# Refining a nanobody against a Rho-binding antiterminator

The target was the Rho-binding antiterminator from Fulvivirga.

Target sequence: MDQDFYSLLKEAVDRQRYIKLQYFTDIREFITTMSVAKALSSERNKGEYLTLASGEEIRLDGIVRIDDTVAPQYKDIMDFTCDC

Starting nanobody, numbered sequentially along the chain: EVQLVESGGGLVQPGGSLRLSCTASGMSSFILGMGWYRQAPGNQRELAATINFQGGTKYADSVKGRFTISRDKNTVYLQMNSLKPEDTAVYYCHLIALTYSFGLLNYWGQGTQVTVSS

Structure prediction before any mutation:
């Protein structure tokens, strides 16, 4: 995972910040949700994941966007409307 | 195993039109995007057009207004109008898939020749 993107996510958790998150689930469902970034965790069978206050556990490598920041690995496929 | 089957290339006069098709088969993964890259002799492969899973599109400046990309399920189309000799190239279908392990995999077609010549 990109270190700048990870730091952004870690800061959100440290501040217990309310975020807009876009991500893929284990069944490749694309979800947009808003919740508080509660915790970052690591488990042998789950890898690294984000827990939201609303209860979702989200793999970090499945995160596409936090607020206005697109994860680097998804940037090329998400940069479809930018005239920048 | 994902396989890309391209069709629609050929020889056309300047100002003419062609429609390329590419169908993905063997999909066990989520398609994040599909598109077309092209390579003329002596040049690097370059993006012509791409469409993502949300329907967003991106075009090379050299083809904007003349080419239109669209997608229906596992098939991507490229409508090429007002063709110029500069559009002569091998056109490659491109697919980006999201694997069950959250990896991104790129797949390429064999290429189809488009030749614009009088």

All structures and changes in binding described here came from computation, and none was measured.

## 1. L98->D

The starting nanobody served as the first working design. Its L98, in CDR3, rested against target F24, R28 and Y74. Replacing it with aspartate was predicted to be strongly deleterious, and the mutant could not be placed reliably on the target. Although an arginine lay nearby, a short, charged side chain probably could not replace leucine's nonpolar contact with the aromatic rings.

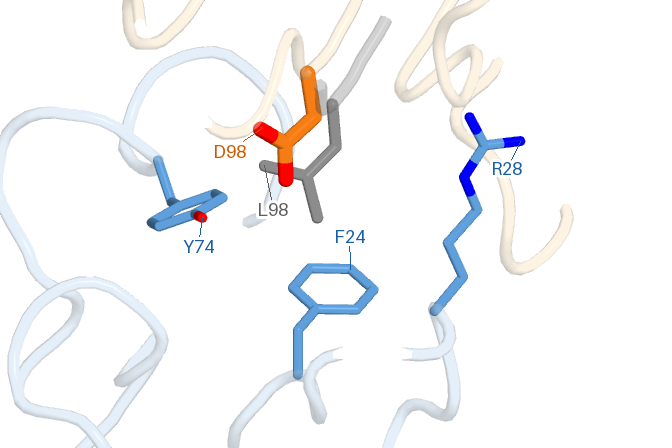
L98->D near target F24, R28 and Y74, with the old side chain in gray, the new one in orange and target residues in blue. Here and below, any dashes link polar atoms that lie close in one sampled model; the text counts only contacts that most of the models share.

## 2. L32->V/L98->R

Binder L32, in CDR1, lay against target F24 and I77, so both leucines changed here shared F24. The mutant ranked far lower than the working design, with no dependable binding geometry. Valine shortened one hydrophobic side chain while arginine brought a positive charge toward target R28, and either could have been responsible.

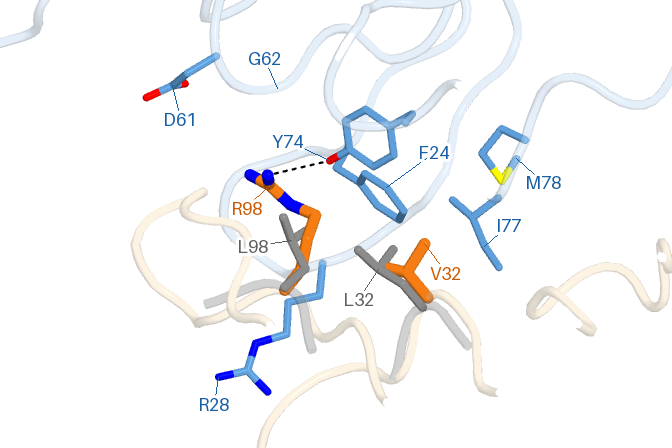
L32->V/L98->R among target F24, R28, Y74 and I77.

## 3. G56->A

In the binder's CDR2, G56 only grazed target F80. Alanine there was predicted to be neutral and was not kept. Its methyl group met F80, and binder F53 gained contact with target I77, but these additions were apparently too small to matter.

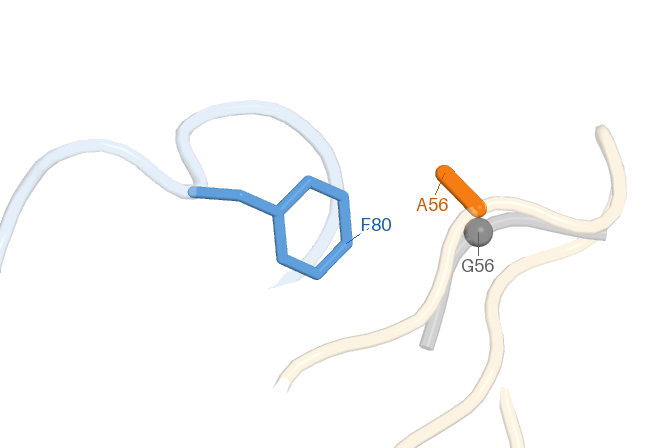
G56->A beside target F80.

## 4. F53->Y

Binder F53, also in CDR2, nestled among target F24, F30 and M78. The tyrosine mutant underperformed badly in silico, and its position on the target was uncertain. Tyrosine adds only a hydroxyl, which suggests that this nonpolar site had no room or hydrogen-bonding partner for it.

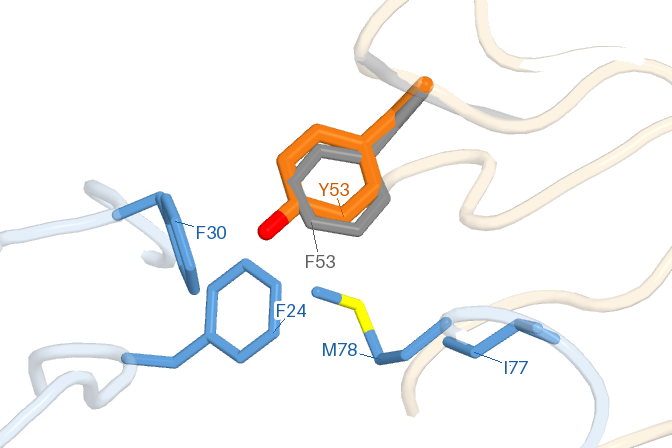
F53->Y laid onto the working design's pose, with target F24, F30, I77 and M78.

## 5. F102->V

The ring of binder F102, in CDR3, spanned target F24, R59, D61 and G62. Changing it to valine was predicted to be very harmful, and no credible complex emerged. A small, branched side chain probably could not cover the surface that a flat ring had reached.

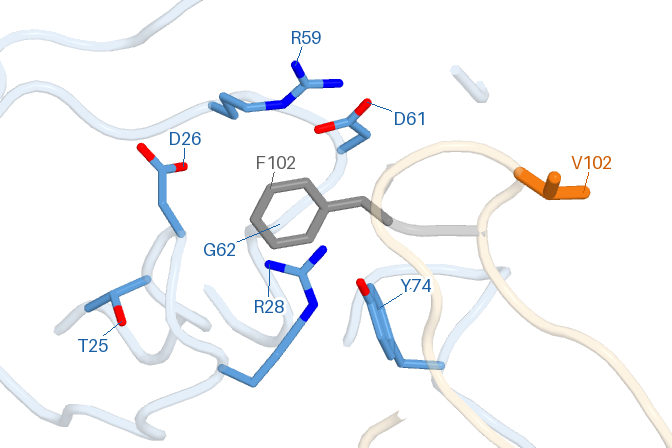
F102->V superimposed on the working design's pose, near target R28, R59, D61 and G62.

## 6. L32->D/S101->A

Binder L32 contacted target F24 and I77, while S101, in CDR3, merely brushed R28, R59 and D61. This pair of mutations ranked far lower and left the binding mode unresolved. Placing a carboxylate against hydrophobic residues seemed the likelier cause, although neither mutation was tested alone.

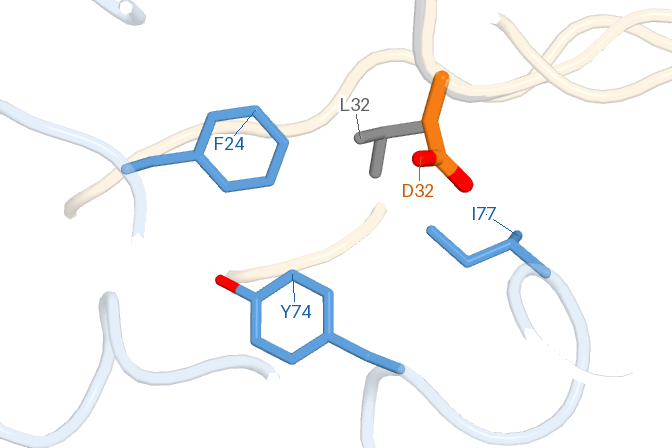
L32->D laid onto the working design's pose, with target F24, Y74 and I77.

## 7. S101->H

Here binder S101, with its faint contacts to target R28, R59 and D61, was changed on its own. Histidine was predicted to be harmless but offered no gain, so serine stayed. The larger side chain still only skimmed R28 and D61, as expected of a position at the edge of the interface.

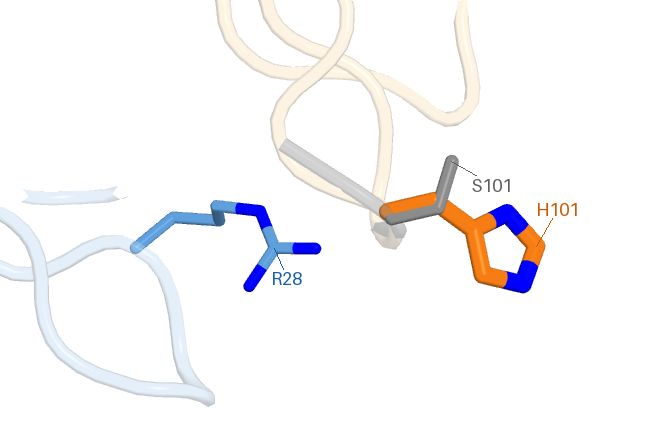
S101->H next to target R28.

## 8. F30->R/L98->R

Binder F30, in CDR1, leaned on target F24 and R28, as did binder L98. With arginine at both positions, the mutant underperformed by a wide margin in silico and had no trustworthy placement. Lost hydrophobic contact and repulsion from R28 were both plausible reasons, and the effects of the two mutations could not be separated.

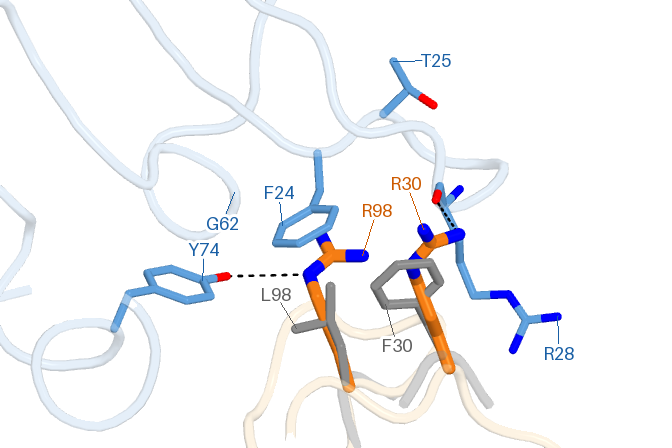
F30->R/L98->R around target F24, R28 and Y74.

## 9. G33->L/Q54->L

Binder G33, in CDR1, had no consistent target contact, and Q54, in CDR2, lightly touched target F30, M78 and F80. The double mutation was predicted to be beneficial, and this mutant became the working design.

L33 reached target I77, while L54 settled against target F30 and M78. Binder N52 shifted its packing from target F80 to I77, binder F53 also gained I77, and binder K58 met target D79. The leucines probably extended the hydrophobic interface, though their individual shares were unknown.

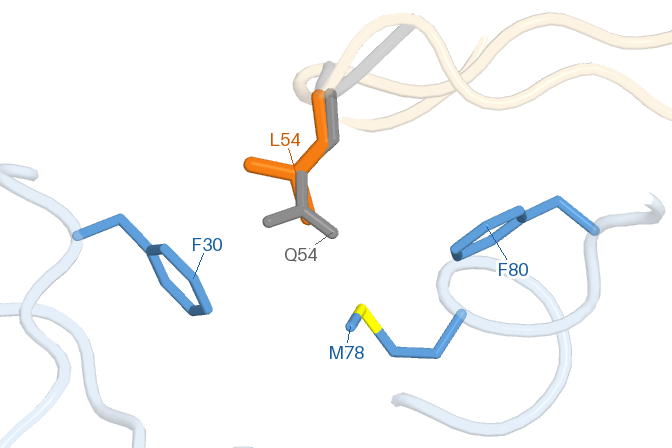
Q54->L facing target F30, M78 and F80.

## 10. Y100->P

In the new working design, CDR3 residue Y100 made only glancing contact with target D26 and R28. The proline mutant ranked about the same and was set aside. Proline kept a light touch on R28, suggesting that the tyrosine ring had contributed little.

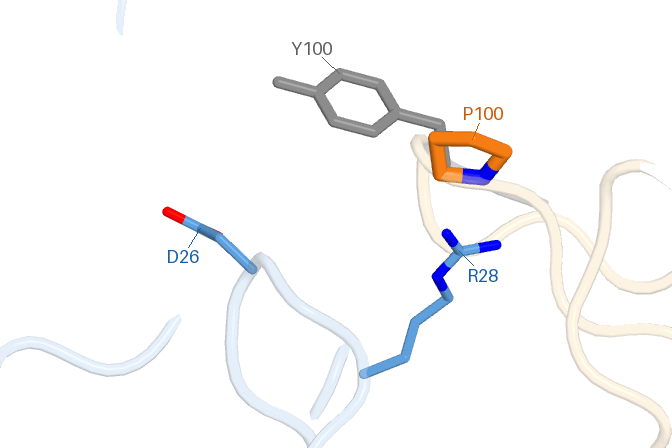
Y100->P near target D26 and R28.

## 11. L98->I/F102->Y

Binder L98 now lay against target F24, and F102 still covered F24, R59, D61 and G62. Together, these conservative mutations were predicted to be neutral, and neither was retained.

I98 contacted target F24, R28 and Y74. Y102 kept the ring's earlier contacts, added R28 and hydrogen-bonded to the target backbone at F24, T25 and D26, while binder L104 reached target Q73. The richer interface brought no predicted advantage, perhaps because the new hydrogen bonds only repaid the cost of removing water from polar groups.

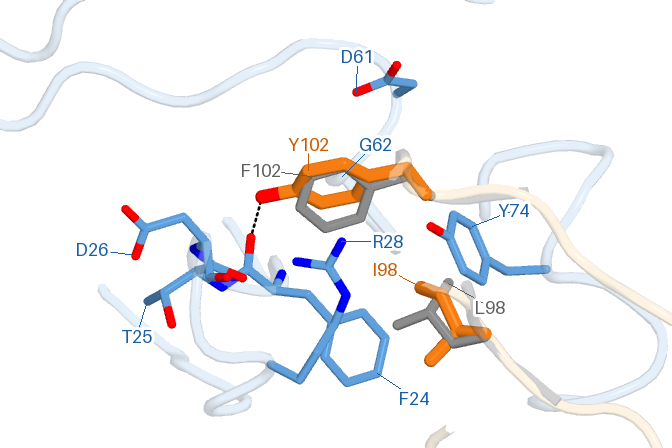
L98->I/F102->Y with target F24, T25, D26, R28 and Y74.

## 12. F30->P/Y100->P

Binder F30 rested on target F24 and R28, whereas Y100 hardly engaged D26 and R28. The double proline mutant outperformed the working design in silico and replaced it.

Both prolines lay against target R28, and position 30 no longer reached F24. Binder S29 and the backbone of L98 gained hydrogen bonds to R28, and binder L104 gained contact with target I77. Since Y100->P alone had been neutral, the gain pointed to F30->P, either by itself or in concert with P100. Proline restricts the backbone and may have held the loops in a shape suited to R28.

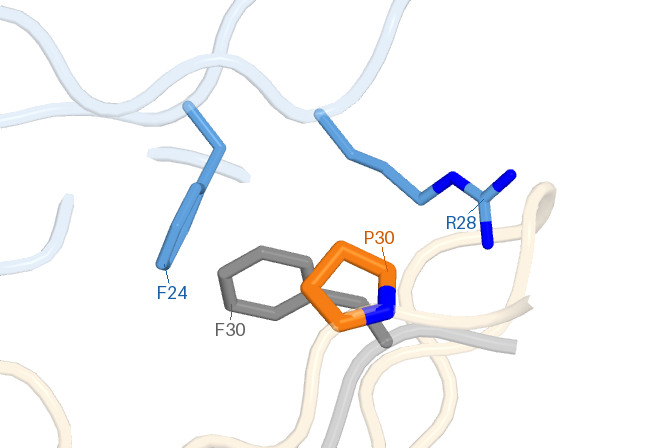
F30->P beside target F24 and R28.

## 13. F53->M/L98->S

Binder F53 sat among target F24, F30 and I77. Binder L98 contacted F24 and R28, with a backbone hydrogen bond to the latter. The mutant was predicted to be severely deleterious and yielded no convincing complex. Methionine gave up a rigid ring and serine gave up most of a nonpolar side chain, so either or both may have undermined the packing around F24.

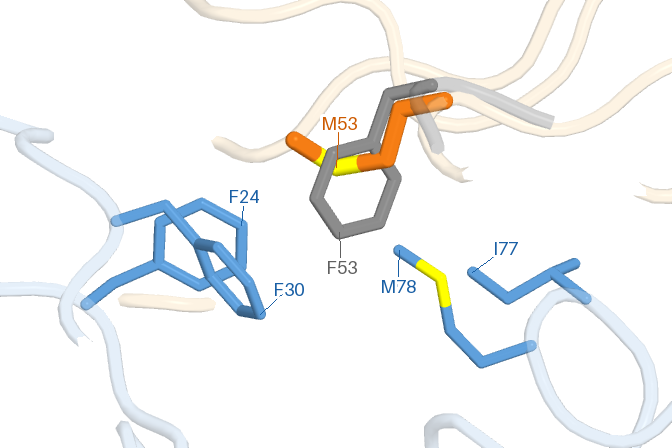
F53->M among target F24, F30, I77 and M78.

## 14. S29->D

Binder S29, in CDR1, formed a hydrogen bond with target R28. Aspartate at this position was predicted to be helpful, and the mutant was carried forward as the working design. The hydrogen bond became a salt bridge, which probably explained the gain. Unlike aspartate at position 98, this one could pair with the arginine without displacing a hydrophobic contact.

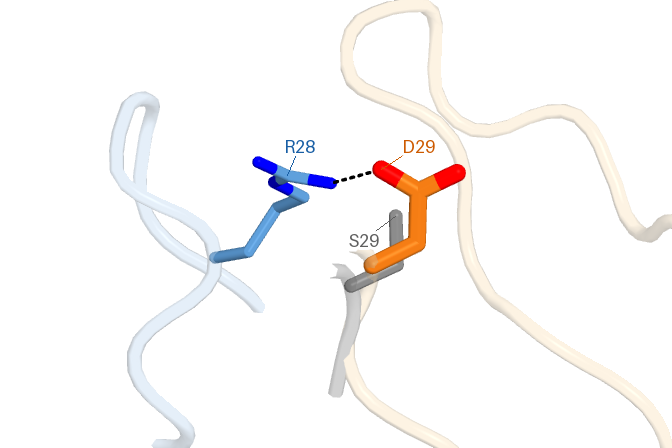
S29->D next to target R28.

## 15. L54->H

Binder L54 covered target F30 and M78. The histidine mutant ranked lower, so leucine remained.

H54 kept target F30 but lost M78, and its neighbors rearranged. Binder L33 moved from target I77 to F80, N52 gained F80, and F53 gained M78. Binder T57 lost its backbone hydrogen bond with target T81, and binder K58 lost its packing against target D79. As with the original glutamine, a more polar side chain seemed less suited to this patch than leucine.

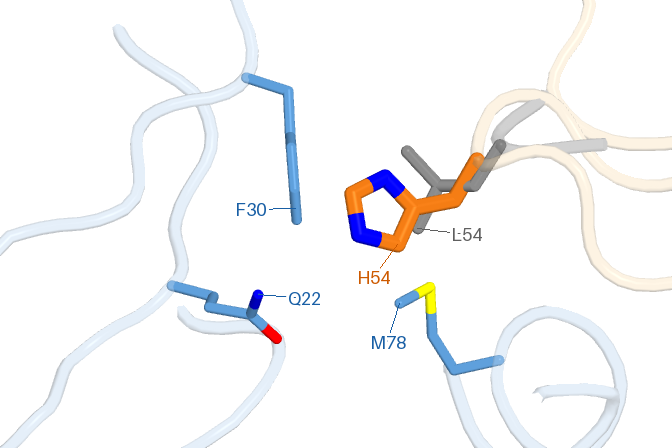
L54->H near target Q22, F30 and M78.

## 16. L32->V/L98->E

Binder L32 bridged target F24 and I77, while L98 retained its contacts with F24 and R28. This mutant underperformed in silico and was dropped.

V32 touched only target I77. E98 lay against F24 and Y74, hydrogen-bonded to Y74 and preserved the backbone bond to R28. Binder F53 gained target M78, but F102 lost R28. Glutamate's longer chain may have supplied some packing that aspartate could not, although the surrounding sequence had also changed. The decline could have come from its charge, from valine's shorter reach, or from both.

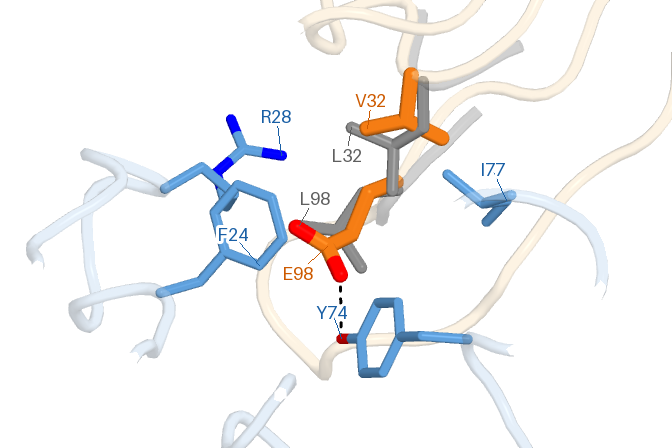
L32->V/L98->E with target F24, R28, Y74 and I77.

## 17. L98->I/P100->F

Binder L98 and P100 both pressed against target R28, and L98 also met F24. The combination was predicted to be neutral, leaving the working design unchanged.

I98 kept target F24 and the backbone hydrogen bond to R28, and F100 took over proline's contact with R28. Binder F102 lost its own contact with that arginine. The result fitted the idea that position 98 accepted a similar aliphatic side chain and position 100 tolerated quite different shapes.

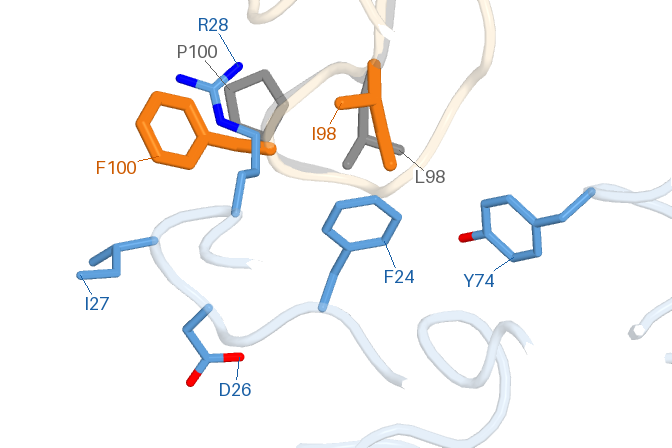
L98->I/P100->F near target F24, D26, I27, R28 and Y74.

## The final design

The best design was the mutant from step 14, carrying S29->D/F30->P/G33->L/Q54->L/Y100->P. It ranked far higher than the starting nanobody, and its interface was predicted with confidence.

Final sequence: EVQLVESGGGLVQPGGSLRLSCTASGMSDPILLMGWYRQAPGNQRELAATINFLGGTKYADSVKGRFTISRDKNTVYLQMNSLKPEDTAVYYCHLIALTPSFGLLNYWGQGTQVTVSS

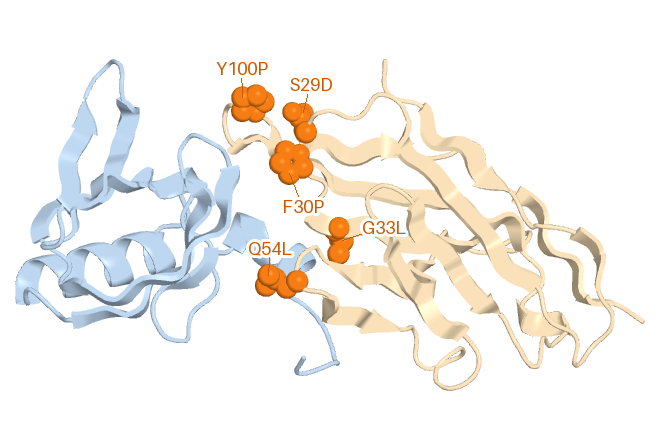
The whole final complex, with the target in pale blue, the binder in pale orange and the side chains that differ from the start as orange spheres.

## What this target wants from a binder

The predictions favored broad hydrophobic coverage of target F24 and F30, on strands, and I77 and M78, in a helix. Binder L32, L33, F53, L54, I96, L98 and L104 supplied it, with phenylalanine preferred at 53, leucine at 54, and leucine or isoleucine at 98. Position 102, which also reached target R59, D61 and G62, appeared to need an aromatic ring.

Around target R28, the predictions favored aspartate at binder position 29 and proline at 30, while positions 100 and 101 were more permissive. In the final model, binder N52 and T57 also hydrogen-bonded to target I77 and T81, and binder K58 formed a salt bridge with target D79, though none of these binder residues was mutated.

The changes to avoid, by these predictions, were a hydroxyl on F53, a small side chain at 102, histidine at 54, and charged or small polar residues at 98. Shortening or charging L32 was also suspect, although it was only tested alongside other mutations.